The starting design was an antibody Fv set against a Bacillota protein containing a co-chaperone DjlA N-terminal domain.

Target sequence: MFLNMLNERESKDFLELALIAMNINGIIKESEKAVFQTYKMETGLQDYELVGKDYNQLVTVFQASTKKVKKAIIIELAGVLDADEEVDENERKWIEKLGIDWGFRNTEIRKMVRWVEDFNDLLKEGYEYINNR

Starting design: VH: EVQLQESGPSLVKPSQTLSLTCSVTGDSVTSTYWSWIRKFPGNKLEYMGYIKKSGSAEYHPSLKSRISITRDTSKNQYYLQLNSVTTEDTATYYCARSGFEYWGQGTSVTVSS VL: DIVLTQSPATLSVTPGDSVSLSCRASQSVLIFLHWYQQKSHESPRLLIKYVSTRESGIPSRFSGSGSGTDFTLSINSVETEDFGMYFCQQSLEEPATFGGGTKLEIK

Predicted structure:
Amino acid sequence: MFLNMLNERESKDFLELALIAMNINGIIKESEKAVFQTYKMETGLQDYELVGKDYNQLVTVFQASTKKVKKAIIIELAGVLDADEEVDENERKWIEKLGIDWGFRNTEIRKMVRWVEDFNDLLKEGYEYINNR
Amino acid sequence: EVQLQESGPSLVKPSQTLSLTCSVTGDSVTSTYWSWIRKFPGNKLEYMGYIKKSGSAEYHPSLKSRISITRDTSKNQYYLQLNSVTTEDTATYYCARSGFEYWGQGTSVTVSS
Amino acid sequence: DIVLTQSPATLSVTPGDSVSLSCRASQSVLIFLHWYQQKSHESPRLLIKYVSTRESGIPSRFSGSGSGTDFTLSINSVETEDFGMYFCQQSLEEPATFGGGTKLEIK
Repeated sequence: MFLNMLNERESKDFLELALIAMNINGIIKESEKAVFQTYKMETGLQDYELVGKDYNQLVTVFQASTKKVKKAIIIELAGVLDADEEVDENERKWIEKLGIDWGFRNTEIRKMVRWVEDFNDLLKEGYEYINNR
Repeated sequence: EVQLQESGPSLVKPSQTLSLTCSVTGDSVTSTYWSWIRKFPGNKLEYMGYIKKSGSAEYHPSLKSRISITRDTSKNQYYLQLNSVTTEDTATYYCARSGFEYWGQGTSVTVSS
Repeated sequence: DIVLTQSPATLSVTPGDSVSLSCRASQSVLIFLHWYQQKSHESPRLLIKYVSTRESGIPSRFSGSGSGTDFTLSINSVETEDFGMYFCQQSLEEPATFGGGTKLEIK
């Protein structure tokens, strides 16, 4: 999707951050594992060994990244969290905190999450059309 | 405030089915993921599985042949069914909301002839 | 399955002592290691997520450290309310697994 906007370092750190996002509820869901594998393929990082950076380390290293890169990350993370159903309350609070920590306004973060949810709804409608006769 | 309460029998005979109910108040059983965890004698904890927002469930591989987790949205409850129990299933059973901040009080189940 | 080995099994201390509880994983769990407290006749209580992040309402005398395979829960100046069981849990790989627990008891 938008991971081509990230350089190699940003892509590695994104994979570390995505793993934290998938763990918000203490359960990594099968749909999220599938999306994570897509992230590895899209970034070309199939062989990258995750090192386990914490949330604060990752927030700090991305402060040097452009707003465009940070927005792409927020959109991608909302996508993995919405992989099987709507983003739940814990996941929503987490991604809002991330956006606030990067200096975004809450309304802007909510618009990006809404866009992801709407995009996935349109995809589901498209598949329903294809699978119905 | 979110509250969870387990209910069900305290004694089950071997080879029977253990059936437990988790009653949820202060939140909807469809709002997030809801889990079952058990603690054996000797303080060993085991994550058993969870039910998703969609109503489908995921299970610990060692249990998946005999476990079922379901829900009833009209009663705001979700359920554990464990078939073909043995004395090794004697444990305290907990329900928990995803994020594990909210747990039920636990219900003690003994499997004995 | 990832095995978490907690040591010691039992730790007898006097209120006011500072203690450390160990959790070792059979393979790296990165930072996906969490700590729970369970007092007698209570449900588990989440203390620390992701090695070192205290949950809301958890006293600052609790702290966590470590990485990869070796993790520590520290309690500075144990209070009488702290006695009970402590469990570590990993959430990196399915199935999620718990350690065998450390019992913190009054000397």

Residues are numbered sequentially along each chain, and those labelled heavy or light belong to the binder. The heavy chain covered the target's loop residues Asn25, Ile27, Lys29, Glu85 and Asp88. The light chain lay against helical Leu19, Ile20 and Asn23 and reached the loop from Leu50 to Asp54. Every structure here was computed, and every statement about binding is a prediction from a modelled interface, not a measurement.

## Round 1: heavy 100, light 91

Heavy phenylalanine 100, which grazed the target's Asn25 and Gly26, was changed to leucine, and light serine 91, which hydrogen-bonded to Asn23 and touched Gly26, to glycine. With these mutations, the binder was expected to bind far less tightly. No reliable pose emerged. Losing the serine hydroxyl or the aromatic ring could have been responsible.

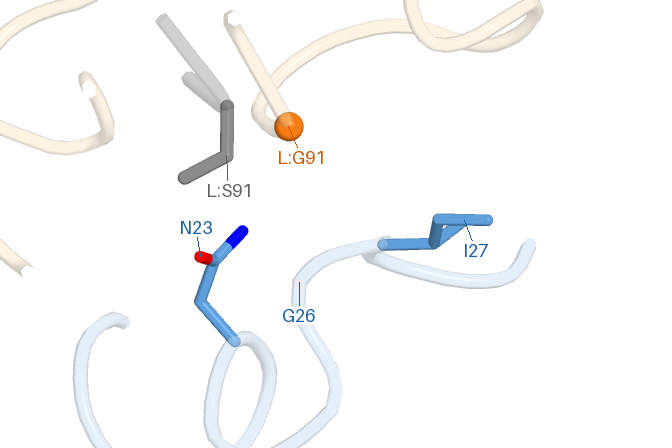
Light serine 91 to glycine near Asn23, Gly26 and Ile27, with the old side chain gray, the new one orange and target residues blue. Each close-up shows one of several predicted models, with close polar atoms joined by dashes; the discussion ignores those that don't recur across predictions.

## Round 2: light 31

Light isoleucine 31, resting against the target's Ile20, Gly52 and Asp54, was changed to leucine. This amounted to a predicted downgrade in binding. Leucine reached Lys53 but left Ile20, perhaps giving up useful hydrophobic contact.

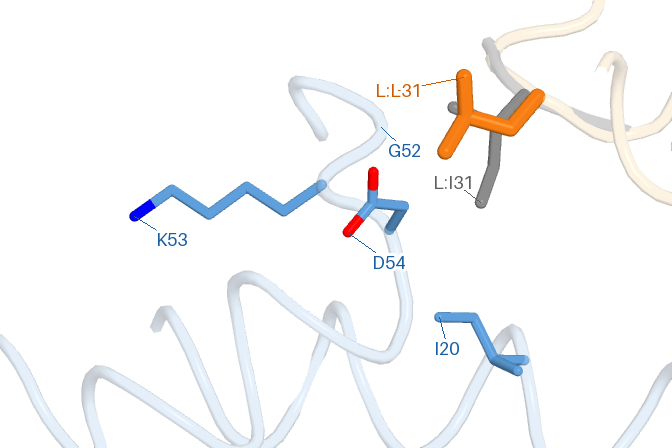
Light isoleucine 31 to leucine, with target Ile20, Gly52, Lys53 and Asp54.

## Round 3: heavy 98, light 94

Heavy serine 98, hydrogen-bonded to the target's Asn25, was changed to alanine, and light glutamate 94, close to Glu30, to glutamine. The pair was predicted to outperform the starting design and became the current lead. Alanine still touched Asn25, while glutamine hydrogen-bonded to the Ile28 backbone. Relief of repulsion between the glutamates plausibly helped, although neither mutation was tested alone.

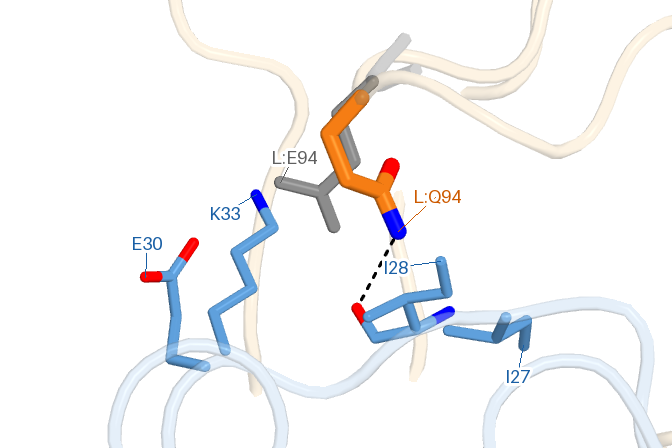
Light glutamate 94 to glutamine, with target Ile27, Ile28, Glu30 and Lys33.

## Round 4: heavy 50 and 99

Heavy tyrosine 50, lying against the target's Ile27, was changed to glutamate, and heavy glycine 99, whose backbone hydrogen-bonded to that of Asn25, to serine. On evaluation, predicted binding was far weaker than the current lead's, and the complex could not be modelled with confidence. A charge beside Ile27 or crowding near Asn25 might explain this.

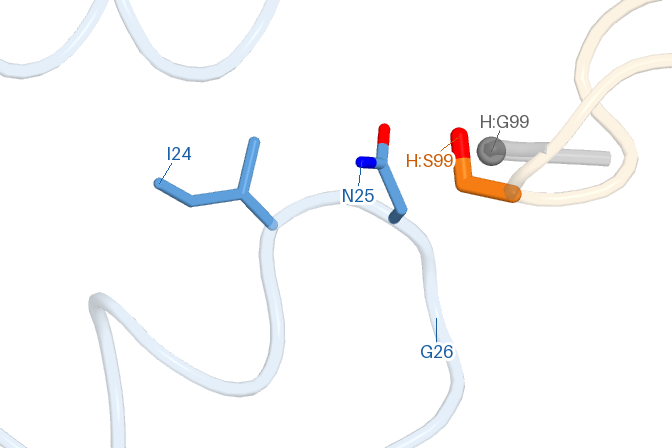
Heavy glycine 99 to serine, with target Ile24, Asn25 and Gly26.

## Round 5: heavy 33, light 31

Heavy tyrosine 33, hydrogen-bonded to the target's Lys29, was changed to phenylalanine, and light isoleucine 31, beside Ile20, Gly52 and Asp54, again to leucine. With both, the binder was expected to bind about as tightly, so the current lead stayed. Phenylalanine met Asn25 and Ile27, leucine shifted as before, and heavy Ser54 lost a hydrogen bond to Glu85. Gains and losses may have cancelled.

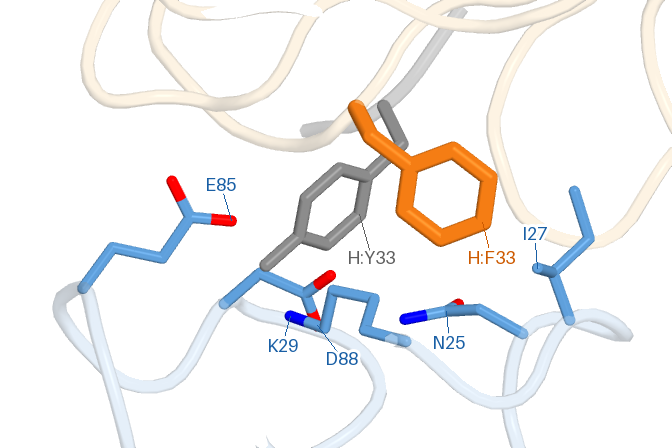
Heavy tyrosine 33 to phenylalanine, with target Asn25, Ile27 and Lys29.

## Round 6: heavy 97, light 31

Heavy arginine 97, in marginal contact with the target's Asn90, was changed to leucine, and light isoleucine 31, against Ile20, Gly52 and Asp54, to phenylalanine. The predicted result was a large downgrade. Heavy Leu97 remained peripheral, the phenylalanine retained only Gly52, and light Leu92 parted from Leu19. The ring may have fitted poorly, or the arginine may have supported its own loop.

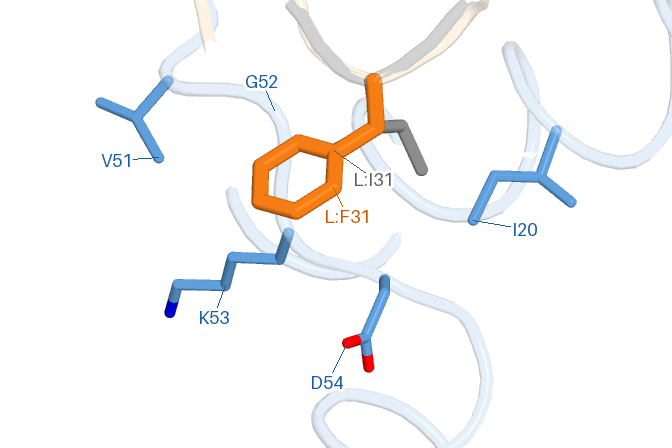
Light isoleucine 31 to phenylalanine, with target Ile20, Gly52 and Asp54.

## Round 7: heavy 33 and 52

Heavy tyrosine 33, bonded to the target's Lys29, was changed to histidine, as was heavy lysine 52, which formed a salt bridge with Asp84 and touched Glu85. The variant roughly matched the current lead in predicted binding and was not kept. His33 lay against Asn25 and His52 hydrogen-bonded to Asp84, while heavy Lys53 and Ser54 lost their hydrogen bonds to Glu85. The contacts did not explain why these losses cost so little.

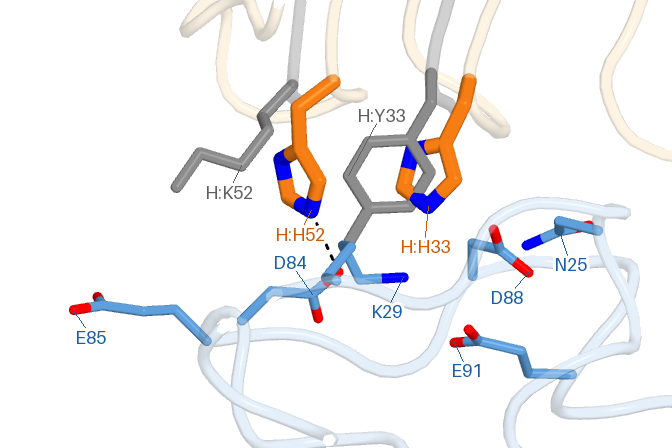
Heavy tyrosine 33 and lysine 52 to histidine, with target Asn25, Lys29, Asp84 and Glu85.

## Round 8: light 30 and 50

Light leucine 30, covering the target's Leu50, Val51 and Gly52, was changed to threonine, and light tyrosine 50, hydrogen-bonded to the Asn23 backbone, to glutamate. This binder was computed to bind more weakly than the current lead. Threonine only brushed the loop, and glutamate found no stable partner. A new hydrogen bond from light Lys49 to the Ile24 backbone apparently could not compensate.

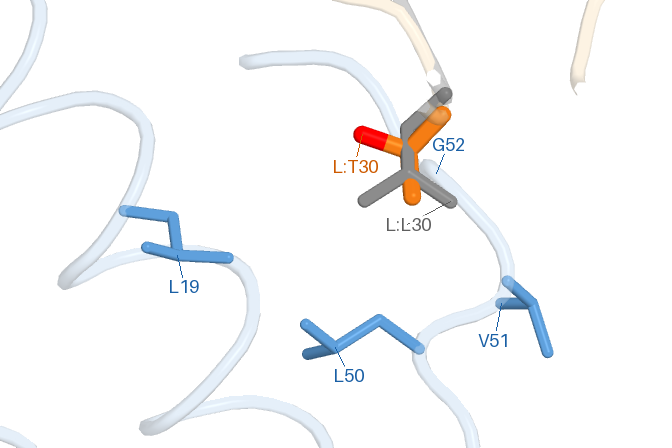
Light leucine 30 to threonine, with target Leu50, Val51 and Gly52.

## Round 9: heavy 32 and 53

Heavy threonine 32, hydrogen-bonded to the target's Asp88, was changed to aspartate. Heavy lysine 53, which formed a salt bridge with Glu86 and contacted Glu85 and Asp88, was changed to asparagine. With these mutations, the binder was expected to bind less tightly. Aspartate bonded to Asn90 but sat near the like-charged Asp88, asparagine bonded only to the Glu86 backbone, and light Leu92 left Leu19. Making the binder more negative probably suited this acidic loop poorly.

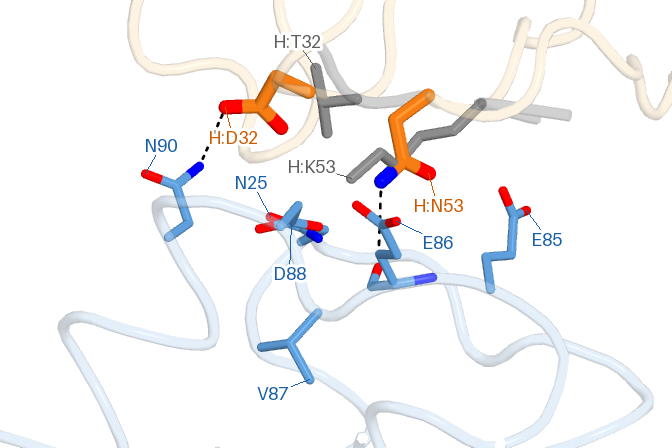
Heavy threonine 32 to aspartate and lysine 53 to asparagine, with target Glu85, Glu86, Asp88 and Asn90.

## Round 10: heavy 31 and 54

Heavy serine 31, at the edge of the target's Asp88, was changed to proline, and heavy serine 54, hydrogen-bonded to Glu85, to arginine. The pair was about neutral for predicted binding and was set aside. Proline made no lasting contact. Arginine kept the backbone bond to Glu85 and gained a salt bridge with Glu86, perhaps offset by the lost serine hydroxyl and the nearby positive charge of the target's Lys124.

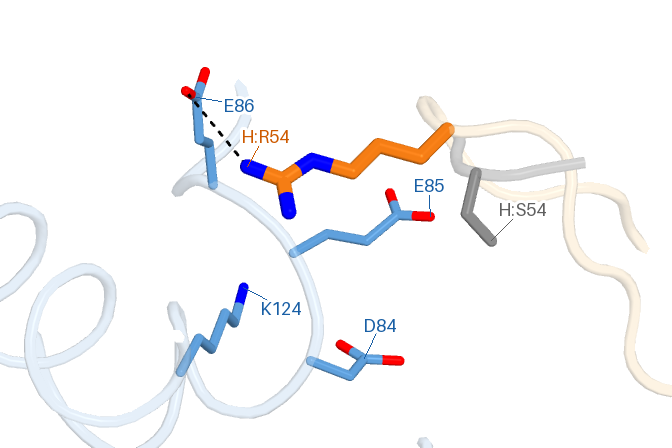
Heavy serine 54 to arginine, with target Glu85, Glu86 and Lys124.

## Round 11: heavy 33

Heavy tyrosine 33, still bonded to the target's Lys29, was changed to isoleucine. This mutation was predicted to outperform the current lead and was carried forward. Isoleucine rested against Asn25, so the Lys29 bond appeared dispensable. Phenylalanine and histidine had also reached Asn25 without a net gain, suggesting that an aliphatic shape fitted better, though both had come with other mutations.

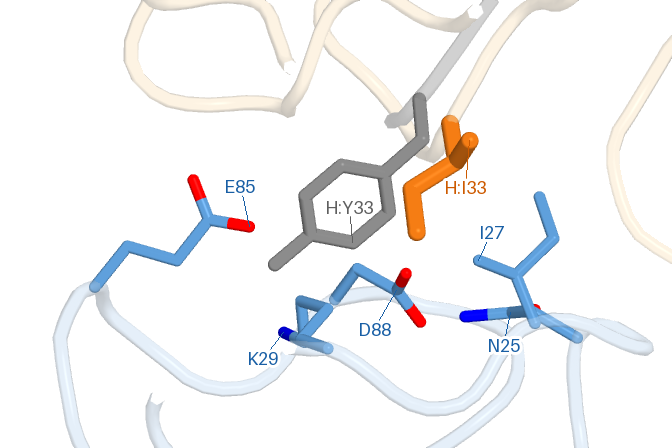
Heavy tyrosine 33 to isoleucine, with target Asn25, Ile27 and Lys29.

## Round 12: heavy 31

Heavy serine 31, whose backbone now hydrogen-bonded to that of the target's Glu89, was changed to tyrosine. On evaluation, predicted binding was about as strong as that of the current lead, which remained in place. Tyrosine preserved the bond and leaned against Glu89, but heavy Phe100 lost contact with Gly26, possibly an even exchange.

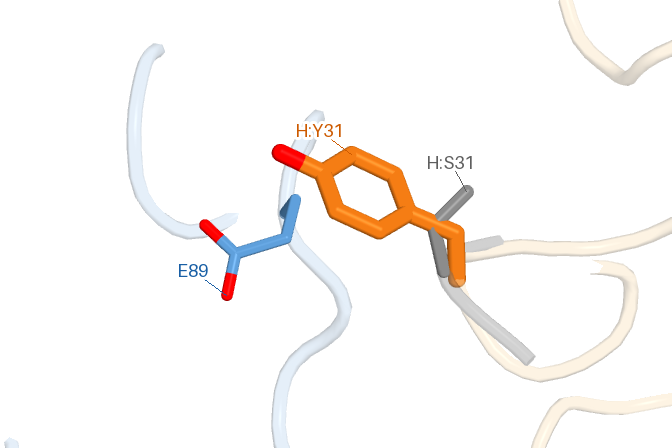
Heavy serine 31 to tyrosine, with target Glu89.

## Round 13: heavy 33 and 53

Heavy isoleucine 33, against the target's Asn25, was changed to leucine, and heavy lysine 53, contacting Glu85, Glu86 and Asp88, to arginine. With both, the binder was expected to bind more tightly, and it became the current lead. Leucine moved onto Ile27 and Lys29. Arginine kept the Glu86 salt bridge and added hydrogen bonds to the backbone of Glu86 and Val87, as its broad guanidinium group allows. Either mutation could have supplied the gain.

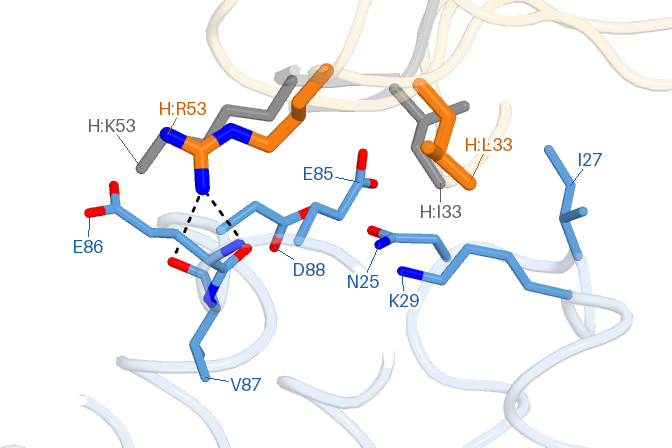
Heavy isoleucine 33 to leucine and lysine 53 to arginine, with target Ile27, Lys29, Glu86 and Val87.

## Round 14: light 31

Light isoleucine 31, still touching the target's Ile20, Gly52 and Asp54, was once more changed to leucine. This time it was roughly neutral for predicted binding and was not adopted. Leucine again exchanged Ile20 for Lys53, and heavy Tyr47 lost Ile27. The cost seen in round 2 seemed to depend on the surrounding design, for reasons the contacts left unclear.

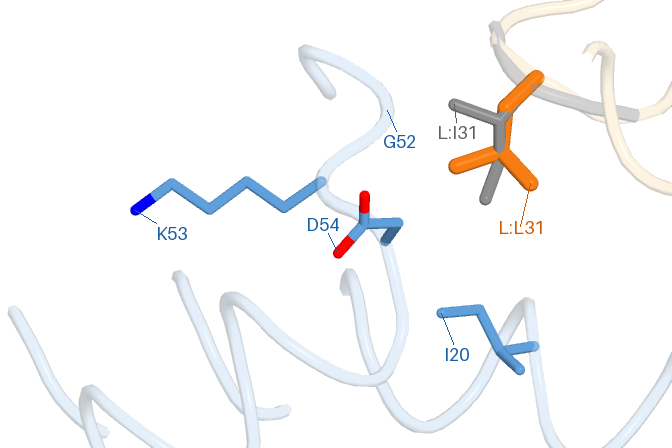
Light isoleucine 31 to leucine, with target Ile20, Gly52, Lys53 and Asp54.

## Round 15: heavy 99

Heavy glycine 99, sharing a backbone hydrogen bond with the target's Asn25, was changed to tyrosine. The variant was predicted to underperform the current lead. Tyrosine pressed against Asn25 and Gly26, but the backbone bond disappeared and light Leu30 lost Val51. Together with round 4, this suggested that a side chain here hindered the loop's close approach.

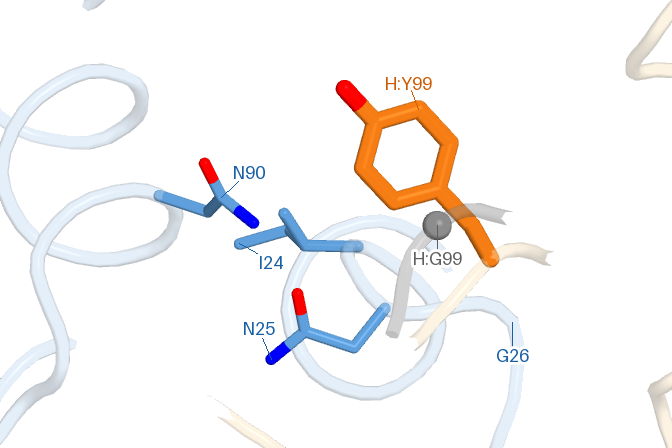
Heavy glycine 99 to tyrosine, with target Ile24, Asn25 and Gly26.

## The final design and the target's preferences

The best design came from round 13. It carried heavy tyrosine 33 to leucine, lysine 53 to arginine and serine 98 to alanine, with light glutamate 94 to glutamine. Its interface was modelled with confidence, and it was predicted to bind far better than the starting design.

Final design: VH: EVQLQESGPSLVKPSQTLSLTCSVTGDSVTSTLWSWIRKFPGNKLEYMGYIKRSGSAEYHPSLKSRISITRDTSKNQYYLQLNSVTTEDTATYYCARAGFEYWGQGTSVTVSS VL: DIVLTQSPATLSVTPGDSVSLSCRASQSVLIFLHWYQQKSHESPRLLIKYVSTRESGIPSRFSGSGSGTDFTLSINSVETEDFGMYFCQQSLEQPATFGGGTKLEIK

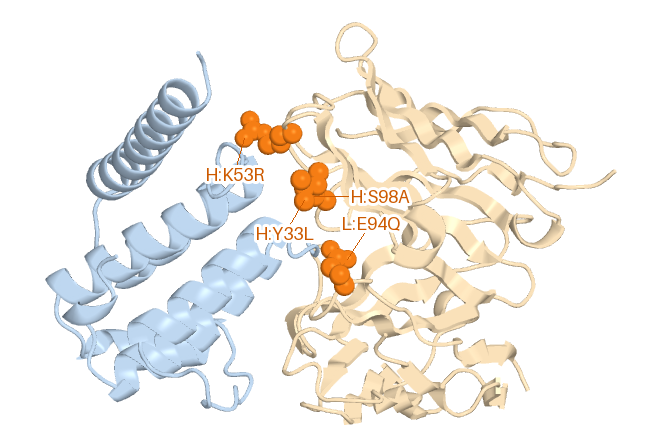
The whole final complex, with the target pale blue, the binder pale orange and side chains that differ from the start as orange spheres.

At the target's Asn25 to Lys29 loop, the predictions favored an aliphatic residue at heavy 33 and glycine at heavy 99, alongside a small Ala98 and the aromatic heavy Tyr47, Tyr50 and Phe100 around Ile27. Along the acidic stretch from Asp84 to Asp88, they favored positive charge and hydrogen-bond donors, supplied by heavy Arg53, Lys52 and Thr32. In the light chain, the favored design kept hydrophobic Leu30, Ile31 and Phe32 over the target's Leu19, Ile20 and Leu50 to Gly52, hydrogen bonds from Tyr50 and Ser91 to Asn23, and a neutral amide at position 94.

The predictions argued against acidic residues facing the target's Asp88 or Glu30, glutamate in place of either Tyr50, a side chain at heavy 99, an aromatic ring at light 31, and trimming light Leu30 or Ser91. Most of these cautions came from paired mutations, so they applied more firmly to the combinations than to any single residue.